# A nanobody against Listeria protein lin1916

The starting design is a 120-residue nanobody set against a largely helical surface of UPF0122 protein lin1916, from Listeria innocua serovar 6a.

Target: MFEKTNRMNLLFDFYQELLTTKQKSYVSFYYLDDYSLGEIAEEFEVSRQAIYDNIKRTEESLEKYEEKLGMLRKYQQREKLFDQLEAQLTKKNFLDEQVKDTLEQLKNID

Starting design: EVQLVESGGGVVQPGGSLRLSCAASGFTSSIPVMYWYRQAAGIERELIASILKAGKAKYVDSVKGRFTISRDNSENTMYLQMNSLRAEDTGLYYCAARDFSVRGGNLYYWGQGTLVTVSS

This is the structural model for those sequences.
């Protein structure tokens, strides 16, 4: 059971270019397009178990990439800190249009 | 050069039918999955149906039983048969496709859209 479907979508967004064509297609069909393991297996003329095994290995790879690179964690930390900074500047009446534009540019780097 | 070109949009009364087409060109191999999206004014583009190369299809609940997606792999063309149209179906309809064999590039390809207007 994949209780972390939203997490896998986010990790895929960051790391999909590190996956093989087969890994990208299976994970995309399963997590993004909501096809069942059986439906994917039928499409590729392989066993349901082969699809399951590939998806599980791909999930492990995505988690290992995040463990080492931390792109999702760092993104979430930056968003939180930007929100806090914006709130602090607003509270002190320092959030003019120029400062707000600079914050938006920082949020959208990458 | 890869292109997706939609056609078949128009004005129709509630309860009517339309058939949309999406012609795909420039792909070097068969397309693994194709999609129909729609976008109503002021709303984000939403997926409404998808279809795999072998013909397996999925639909969002709001169109199940009214819309049918199909594809002709020999012509690289996808279709959307829309029946029992409602005012809520009004919007710009986009064809999309993925090609997982593209390395380091854009995985998604999009058409320009075709307008469907359901007016009472």
């Amino acid at each position: 059971m994949f209780e972390k479907t939203n997490r896998m979508n986010l990790l895929f967004d960051f790391y999909q270019e590190l996956l093989t064509t087969k890994q990208k297609s299976y994970v995309s069909f399963y997590y993004l397009d909501d096809y069942s393991l059986g439906e994917i297996a039928e499409e590729f003329e392989v066993s349901r178990q082969a699809i399951y095994d590939n998806i599980k290995r791909t999930e492990e790879s995505l988690e290992k990439y995040e463990e080492k690179l931390g792109m999702l964690r760092k993104y979430q930390q930056r968003e939180k800190l930007f929100d806090q900074l914006e709130a602090q500047l607003t509270k002190k009446n320092f959030l003019d249009e120029q400062v707000k534009d600079t914050l938006e540019q920082l949020k959208n780097i990458d | 050069e890869v292109q997706l070109v939609e056609s078949g949009g128009g004005v129709v009364q509630p309860g009517g039918s339309l058939r949309l087409s999406c012609a795909a060109s420039g792909f070097t191999s068969s397309i693994p999955v194709m999609y129909w999206y729609r976008q109503a004014a002021g709303i984000e583009r939403e997926l409404i149906a998808s279809i795999l190369k072998a013909g397996k299809a999925k639909y969002v609940d709001s169109v199940k039983g009214r819309f049918t997606i199909s594809r002709d792999n020999s012509e690289n063309t996808m279709y959307l048969q829309m029946n029992s149209l409602r005012a809520e179906d009004t919007g710009l309809y986009y064809c999309a496709a993925r090609d997982f064999s593209v390395r380091g590039g854009n995985l998604y390809y999009w058409g320009q859209g075709t307008l469907v207007t359901v007016s009472s």

Numbering is sequential along each chain, with no antibody scheme. The binder's CDR2 loop lies against target Y35 and neighbouring acidic residues, CDR1 meets target F29 and D33, and CDR3 rests on target K24, S25, S28 and F29. All structures and binding outcomes here come from computation, not experiment. Each trial makes substitutions in the incumbent, the best binder so far.

## The surface around target Y35 and F29

Does K53R+K56S undermine the starting fit? Binder K53 has a backbone hydrogen bond to target E43, while K56 contacts target Y35 and E39 and salt-bridges E42.

Prediction: No, it builds on it and becomes the incumbent. R53 adds packing and a salt bridge with target E43, and binder I51 gains a backbone bond to target Y35. These may outweigh the lost E42 bridge.

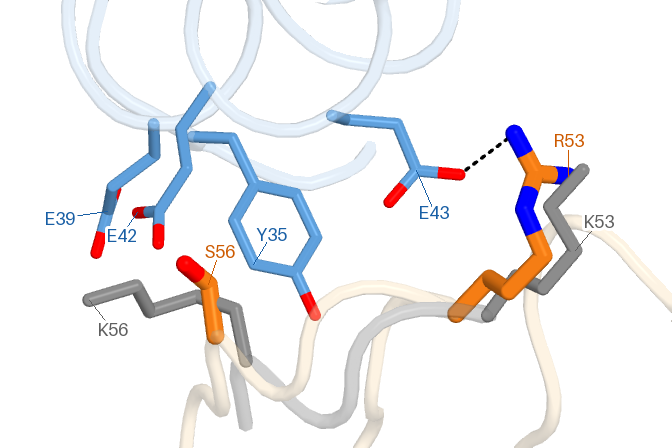
K53R+K56S, with old side chains gray, new ones orange, and target Y35, E39, E42 and E43 blue. Throughout, dashed lines are the polar contacts of just the one model drawn; only those that persist from model to model count as bonds in the text.

What is the likely effect of S50G+G104N? Binder S50 hydrogen-bonds target Y35 through backbone and side chain; G104 grazes target E17.

Prediction: Likely a large loss in binding, with no reliable placement on the target. Removing the serine hydroxyl may be responsible, though it is not tested alone.

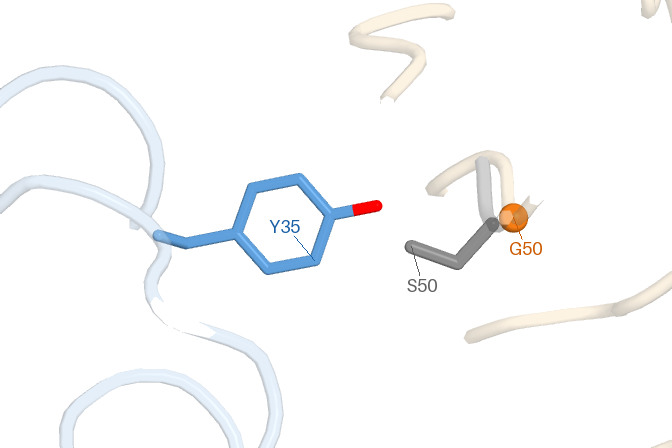
S50G beside target Y35.

Can I order V33I without worrying about losing binding? Binder V33 rests against target F29.

Prediction: Yes, binding should improve slightly, and the substitution is kept. I33 retains that contact and reaches target D33, its extra carbon probably filling a small gap.

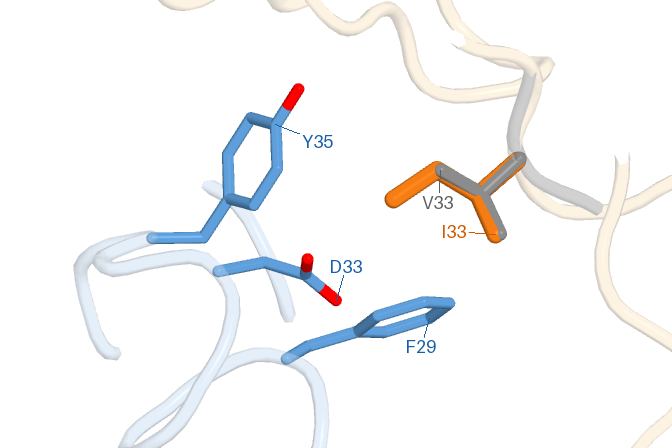
V33I with target F29, D33 and Y35.

How does binding fare with S56Y+F100H? Binder S56 contacts target Y35 and E39; F100 covers target K24, S25, S28 and F29.

Prediction: Greatly impaired binding, with no dependable bound arrangement. Crowding at 56 or a more polar ring at 100 could be the cause.

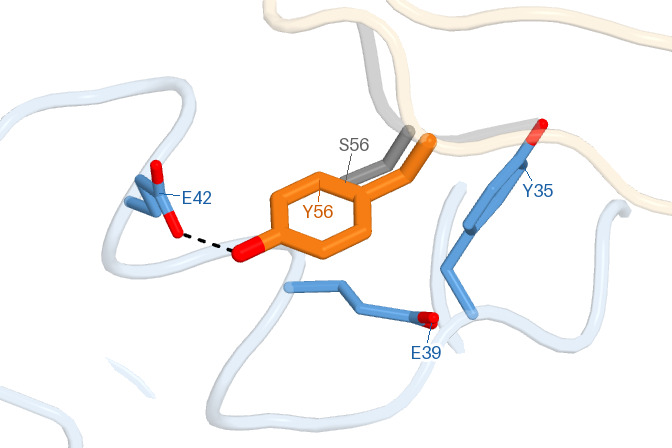
S56Y with target Y35, E39 and E42.

## CDR3 and CDR1 along the target helices

Should I prioritize G104N+N106S? Binder G104 skims target E17, and N106 has no lasting partner.

Prediction: No particular reason; binding is about unchanged, and the incumbent stays. S106 hydrogen-bonds target Q16, while N104 remains peripheral. Its tolerance here points toward S50G as the earlier problem.

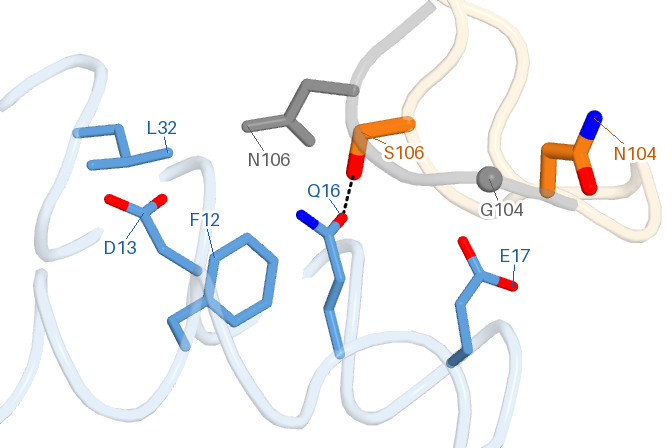
G104N+N106S with target F12, D13, Q16, E17 and L32.

In the model, does F100Q+V102K tighten or loosen the complex? Binder F100 spans the patch from target K24 to F29; V102 brushes target E17 and K24.

Prediction: It loosens the complex greatly. Q100 hydrogen-bonds target S25, and K102 makes a backbone bond to target K24. Glutamine covers only S25 and F29, suggesting that polar bonds do not replace the ring's broad packing.

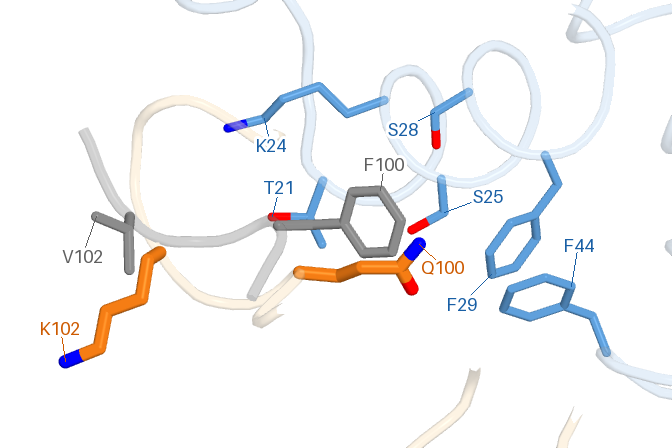
F100Q+V102K with target T21, K24, S25, S28, F29 and F44.

Does I33K+F100W undermine what the incumbent does well? Binder I33 touches target F29 and D33; F100 lies on the adjoining helical patch.

Prediction: Yes, severely, and no trustworthy pose emerges. A charge beside target F29 or an oversized ring might disrupt the fit.

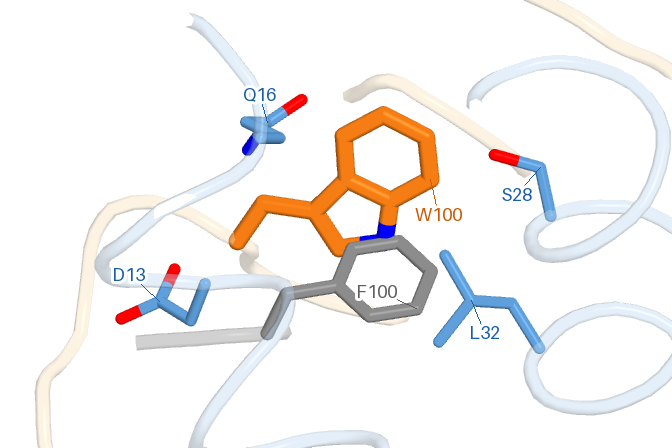
F100W, with the old binder laid onto the new pose, near target D13, Q16, S28 and L32.

What is P32W+G105L likely to do? Binder P32 scarcely reaches target F29 and E43; G105 has a backbone bond to target E17.

Prediction: Likely no real change, so neither is kept. W32 lies against target T21, S25, F29 and F44, and L105 trades the bond for contact with target Q16. The broader contact brings no evident benefit.

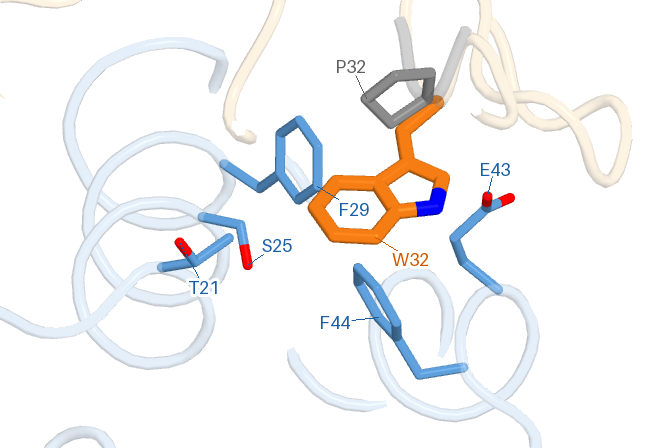
P32W with target T21, S25, F29, E43 and F44.

## The CDR2 turn and the CDR3 tip

Can I order R53V+S56K and expect to retain binding? Binder R53 salt-bridges target E43; S56 has a backbone bond to target Y35.

Prediction: No, binding likely drops sharply. K56 pairs with target E42, but the E43 bridge disappears, as do the backbone bonds from binder positions 51 and 56 to target Y35. CDR2 probably seats less well.

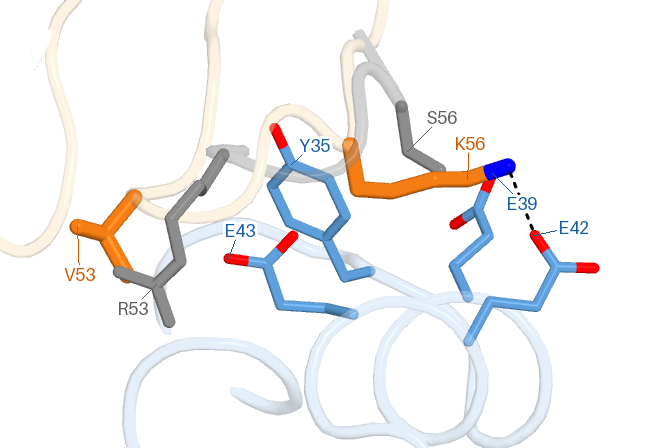
R53V+S56K with target Y35, E39, E42 and E43.

What is the binding outcome of V102F? Binder V102 only brushes target E17 and K24.

Prediction: Impaired binding. F102 finds no stable partner, and binder F100 loses its packing against target K24, so the added bulk may shift the loop.

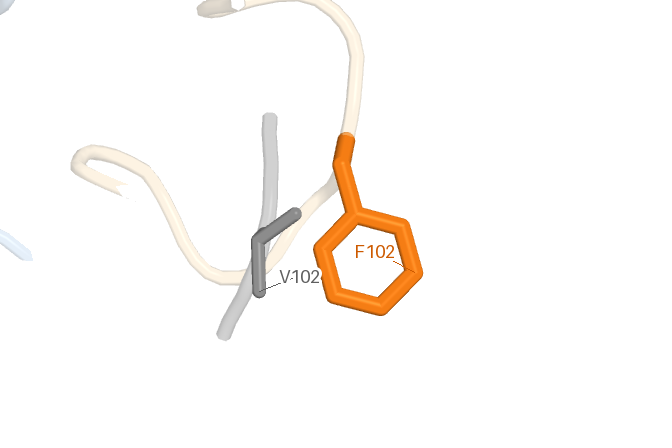
V102F, with no target residue close enough to draw.

Does S101I deserve priority for synthesis? Binder S101 makes no consistent target contact.

Prediction: No, deprioritize it; binding falls. I101 hardly reaches target K24, and binder I51 loses its bond to target Y35. New bonds also appear in CDR3, so the contacts offer no clear explanation.

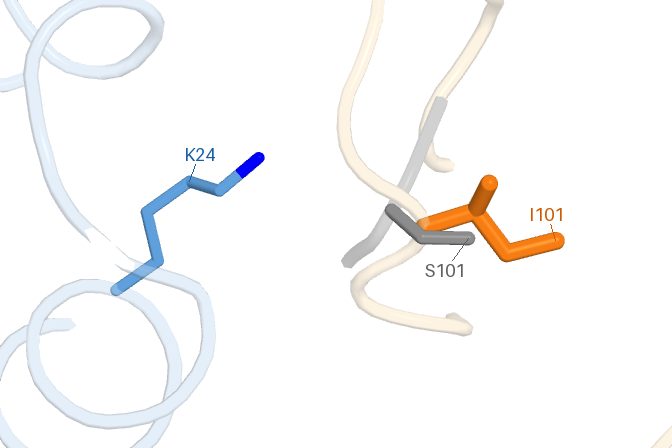
S101I beside target K24.

Does G104R tighten or loosen the modelled complex? Binder G104 sits at the fringe of target E17.

Prediction: It loosens the complex. R104 skims target E17 and K24 without forming a salt bridge. Since asparagine seems tolerated, arginine's length or charge may be the difficulty.

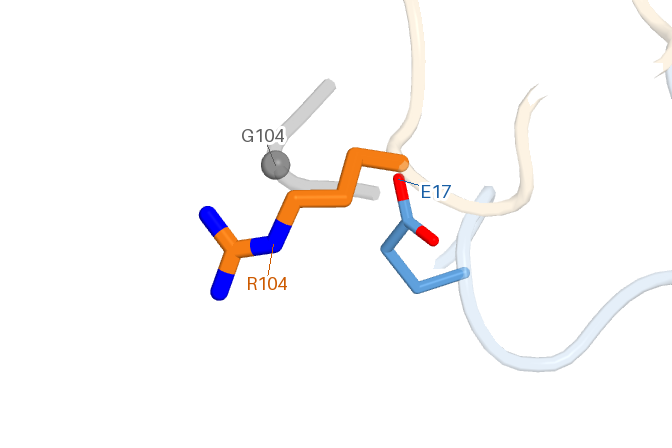
G104R beside target E17.

Does S56K alone undermine the incumbent? Binder S56 nestles against target Y35 and E39.

Prediction: Yes, it undermines it. K56 bridges to target E42 but leaves Y35, while binder I51 loses its backbone bond and R53 its salt bridge. The long side chain seems to unsettle its neighbours.

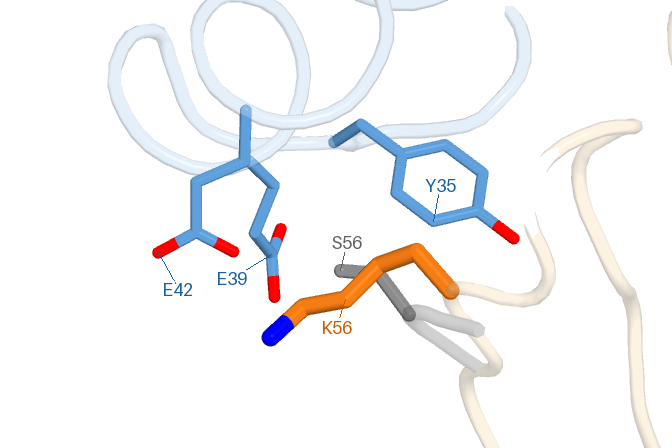
S56K with target Y35, E39 and E42.

## The flanks near target Q16 and E43

What effect is expected from R103P+N106T? Binder R103 grazes target E17; N106 holds no steady contact.

Prediction: Likely a slight gain in binding, and the pair joins the incumbent. T106 hydrogen-bonds target Q16 through backbone and side chain. P103 has no regular partner but may stiffen the loop; either substitution could contribute.

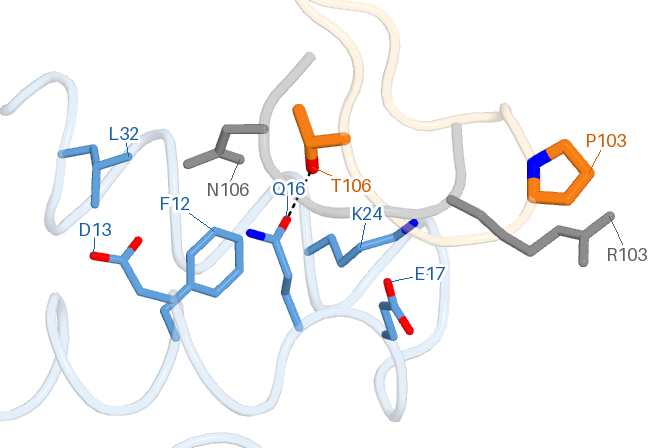
R103P+N106T with target F12, D13, Q16, E17, K24 and L32.

Can I order A54Y+G105A without sacrificing binding? Binder A54 touches and backbone-bonds target E43; G105 now has a backbone bond to target K24.

Prediction: No, binding likely drops steeply. Y54 keeps the same contacts, while A105 presses against target Q16 and K24 and bonds to E17. Binder R53 loses packing, and F100 and T106 lose hydrogen bonds, suggesting that added bulk displaces the loops.

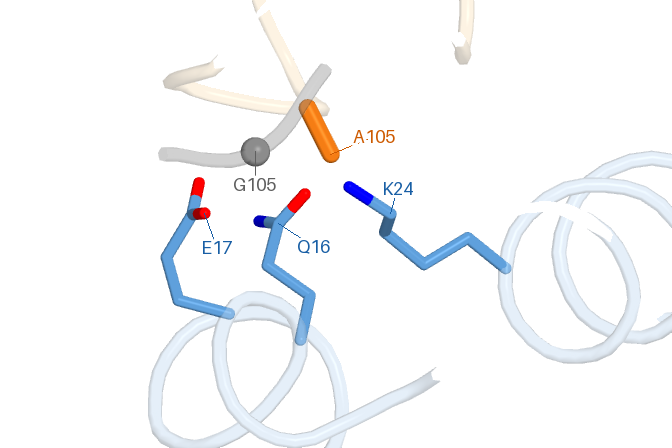
G105A with target Q16, E17 and K24.

How does binding respond to A57W? Binder A57 makes only glancing contact with target Y35.

Prediction: Essentially unchanged binding, so the incumbent stays. W57 merely skirts target Y35 and E39. New CDR3 backbone bonds to target E17 may offset those that binder I51 and S56 lose to target Y35.

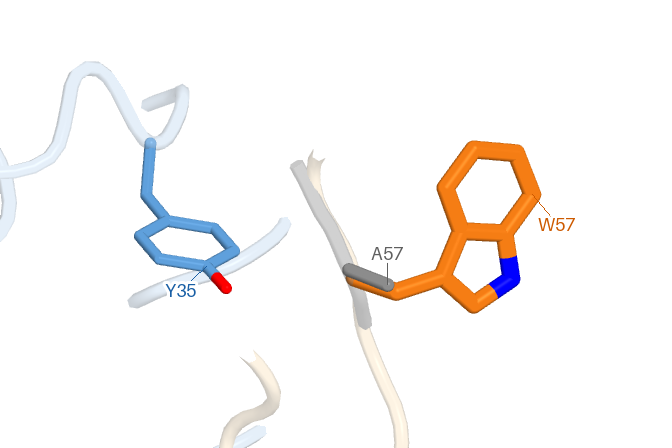
A57W beside target Y35.

Should I prioritize S56K with P103 and T106 in place? Binder S56 still contacts target Y35 and E39.

Prediction: No, deprioritize it; binding falls greatly. K56 salt-bridges target E39, but binder S50 and I51 lose backbone bonds to target Y35. Lysine again appears to compromise the surrounding fit.

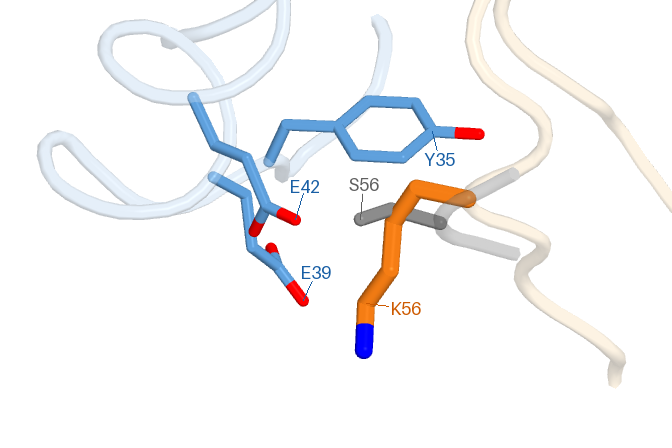
S56K near target Y35, E39 and E42.

## The interface as a whole

The best design carries V33I+K53R+K56S+R103P+N106T. It is predicted to bind far better than the start, with moderate confidence in its modelled interface.

Final design: EVQLVESGGGVVQPGGSLRLSCAASGFTSSIPIMYWYRQAAGIERELIASILRAGSAKYVDSVKGRFTISRDNSENTMYLQMNSLRAEDTGLYYCAARDFSVPGGTLYYWGQGTLVTVSS

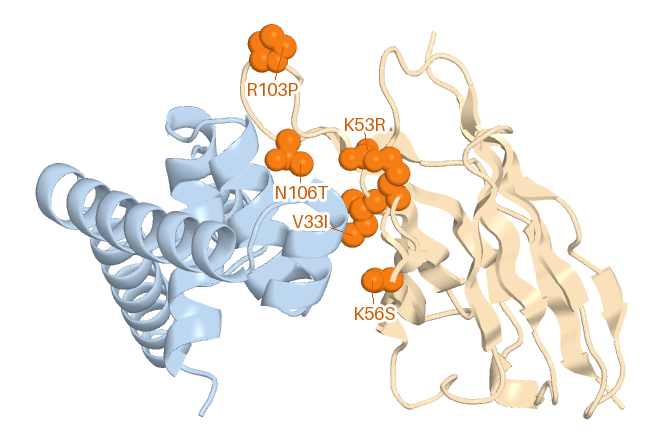
The final complex, with target pale blue, binder pale orange, and side chains that differ from the start as orange spheres.

The predictions favor a CDR2 held close to target Y35 by binder S50, I51 and a small serine at 56. Binder L52 packs alongside, while the positive R53 and K58 pair with target E43 and E39. Around target F29, they favor hydrophobic isoleucine at binder position 33 and phenylalanine at 100, although every replacement of F100 comes with another substitution. Threonine at 106, bonding to target Q16, helps slightly when paired with proline at 103.

They disfavor lysine at binder position 56, larger hydrophobic residues at 101 and 102, arginine at 104, and enlarging 54 and 105 together. On this modelled surface, an extra salt bridge or a bigger side chain is best avoided when it disturbs the existing backbone bonds and packing.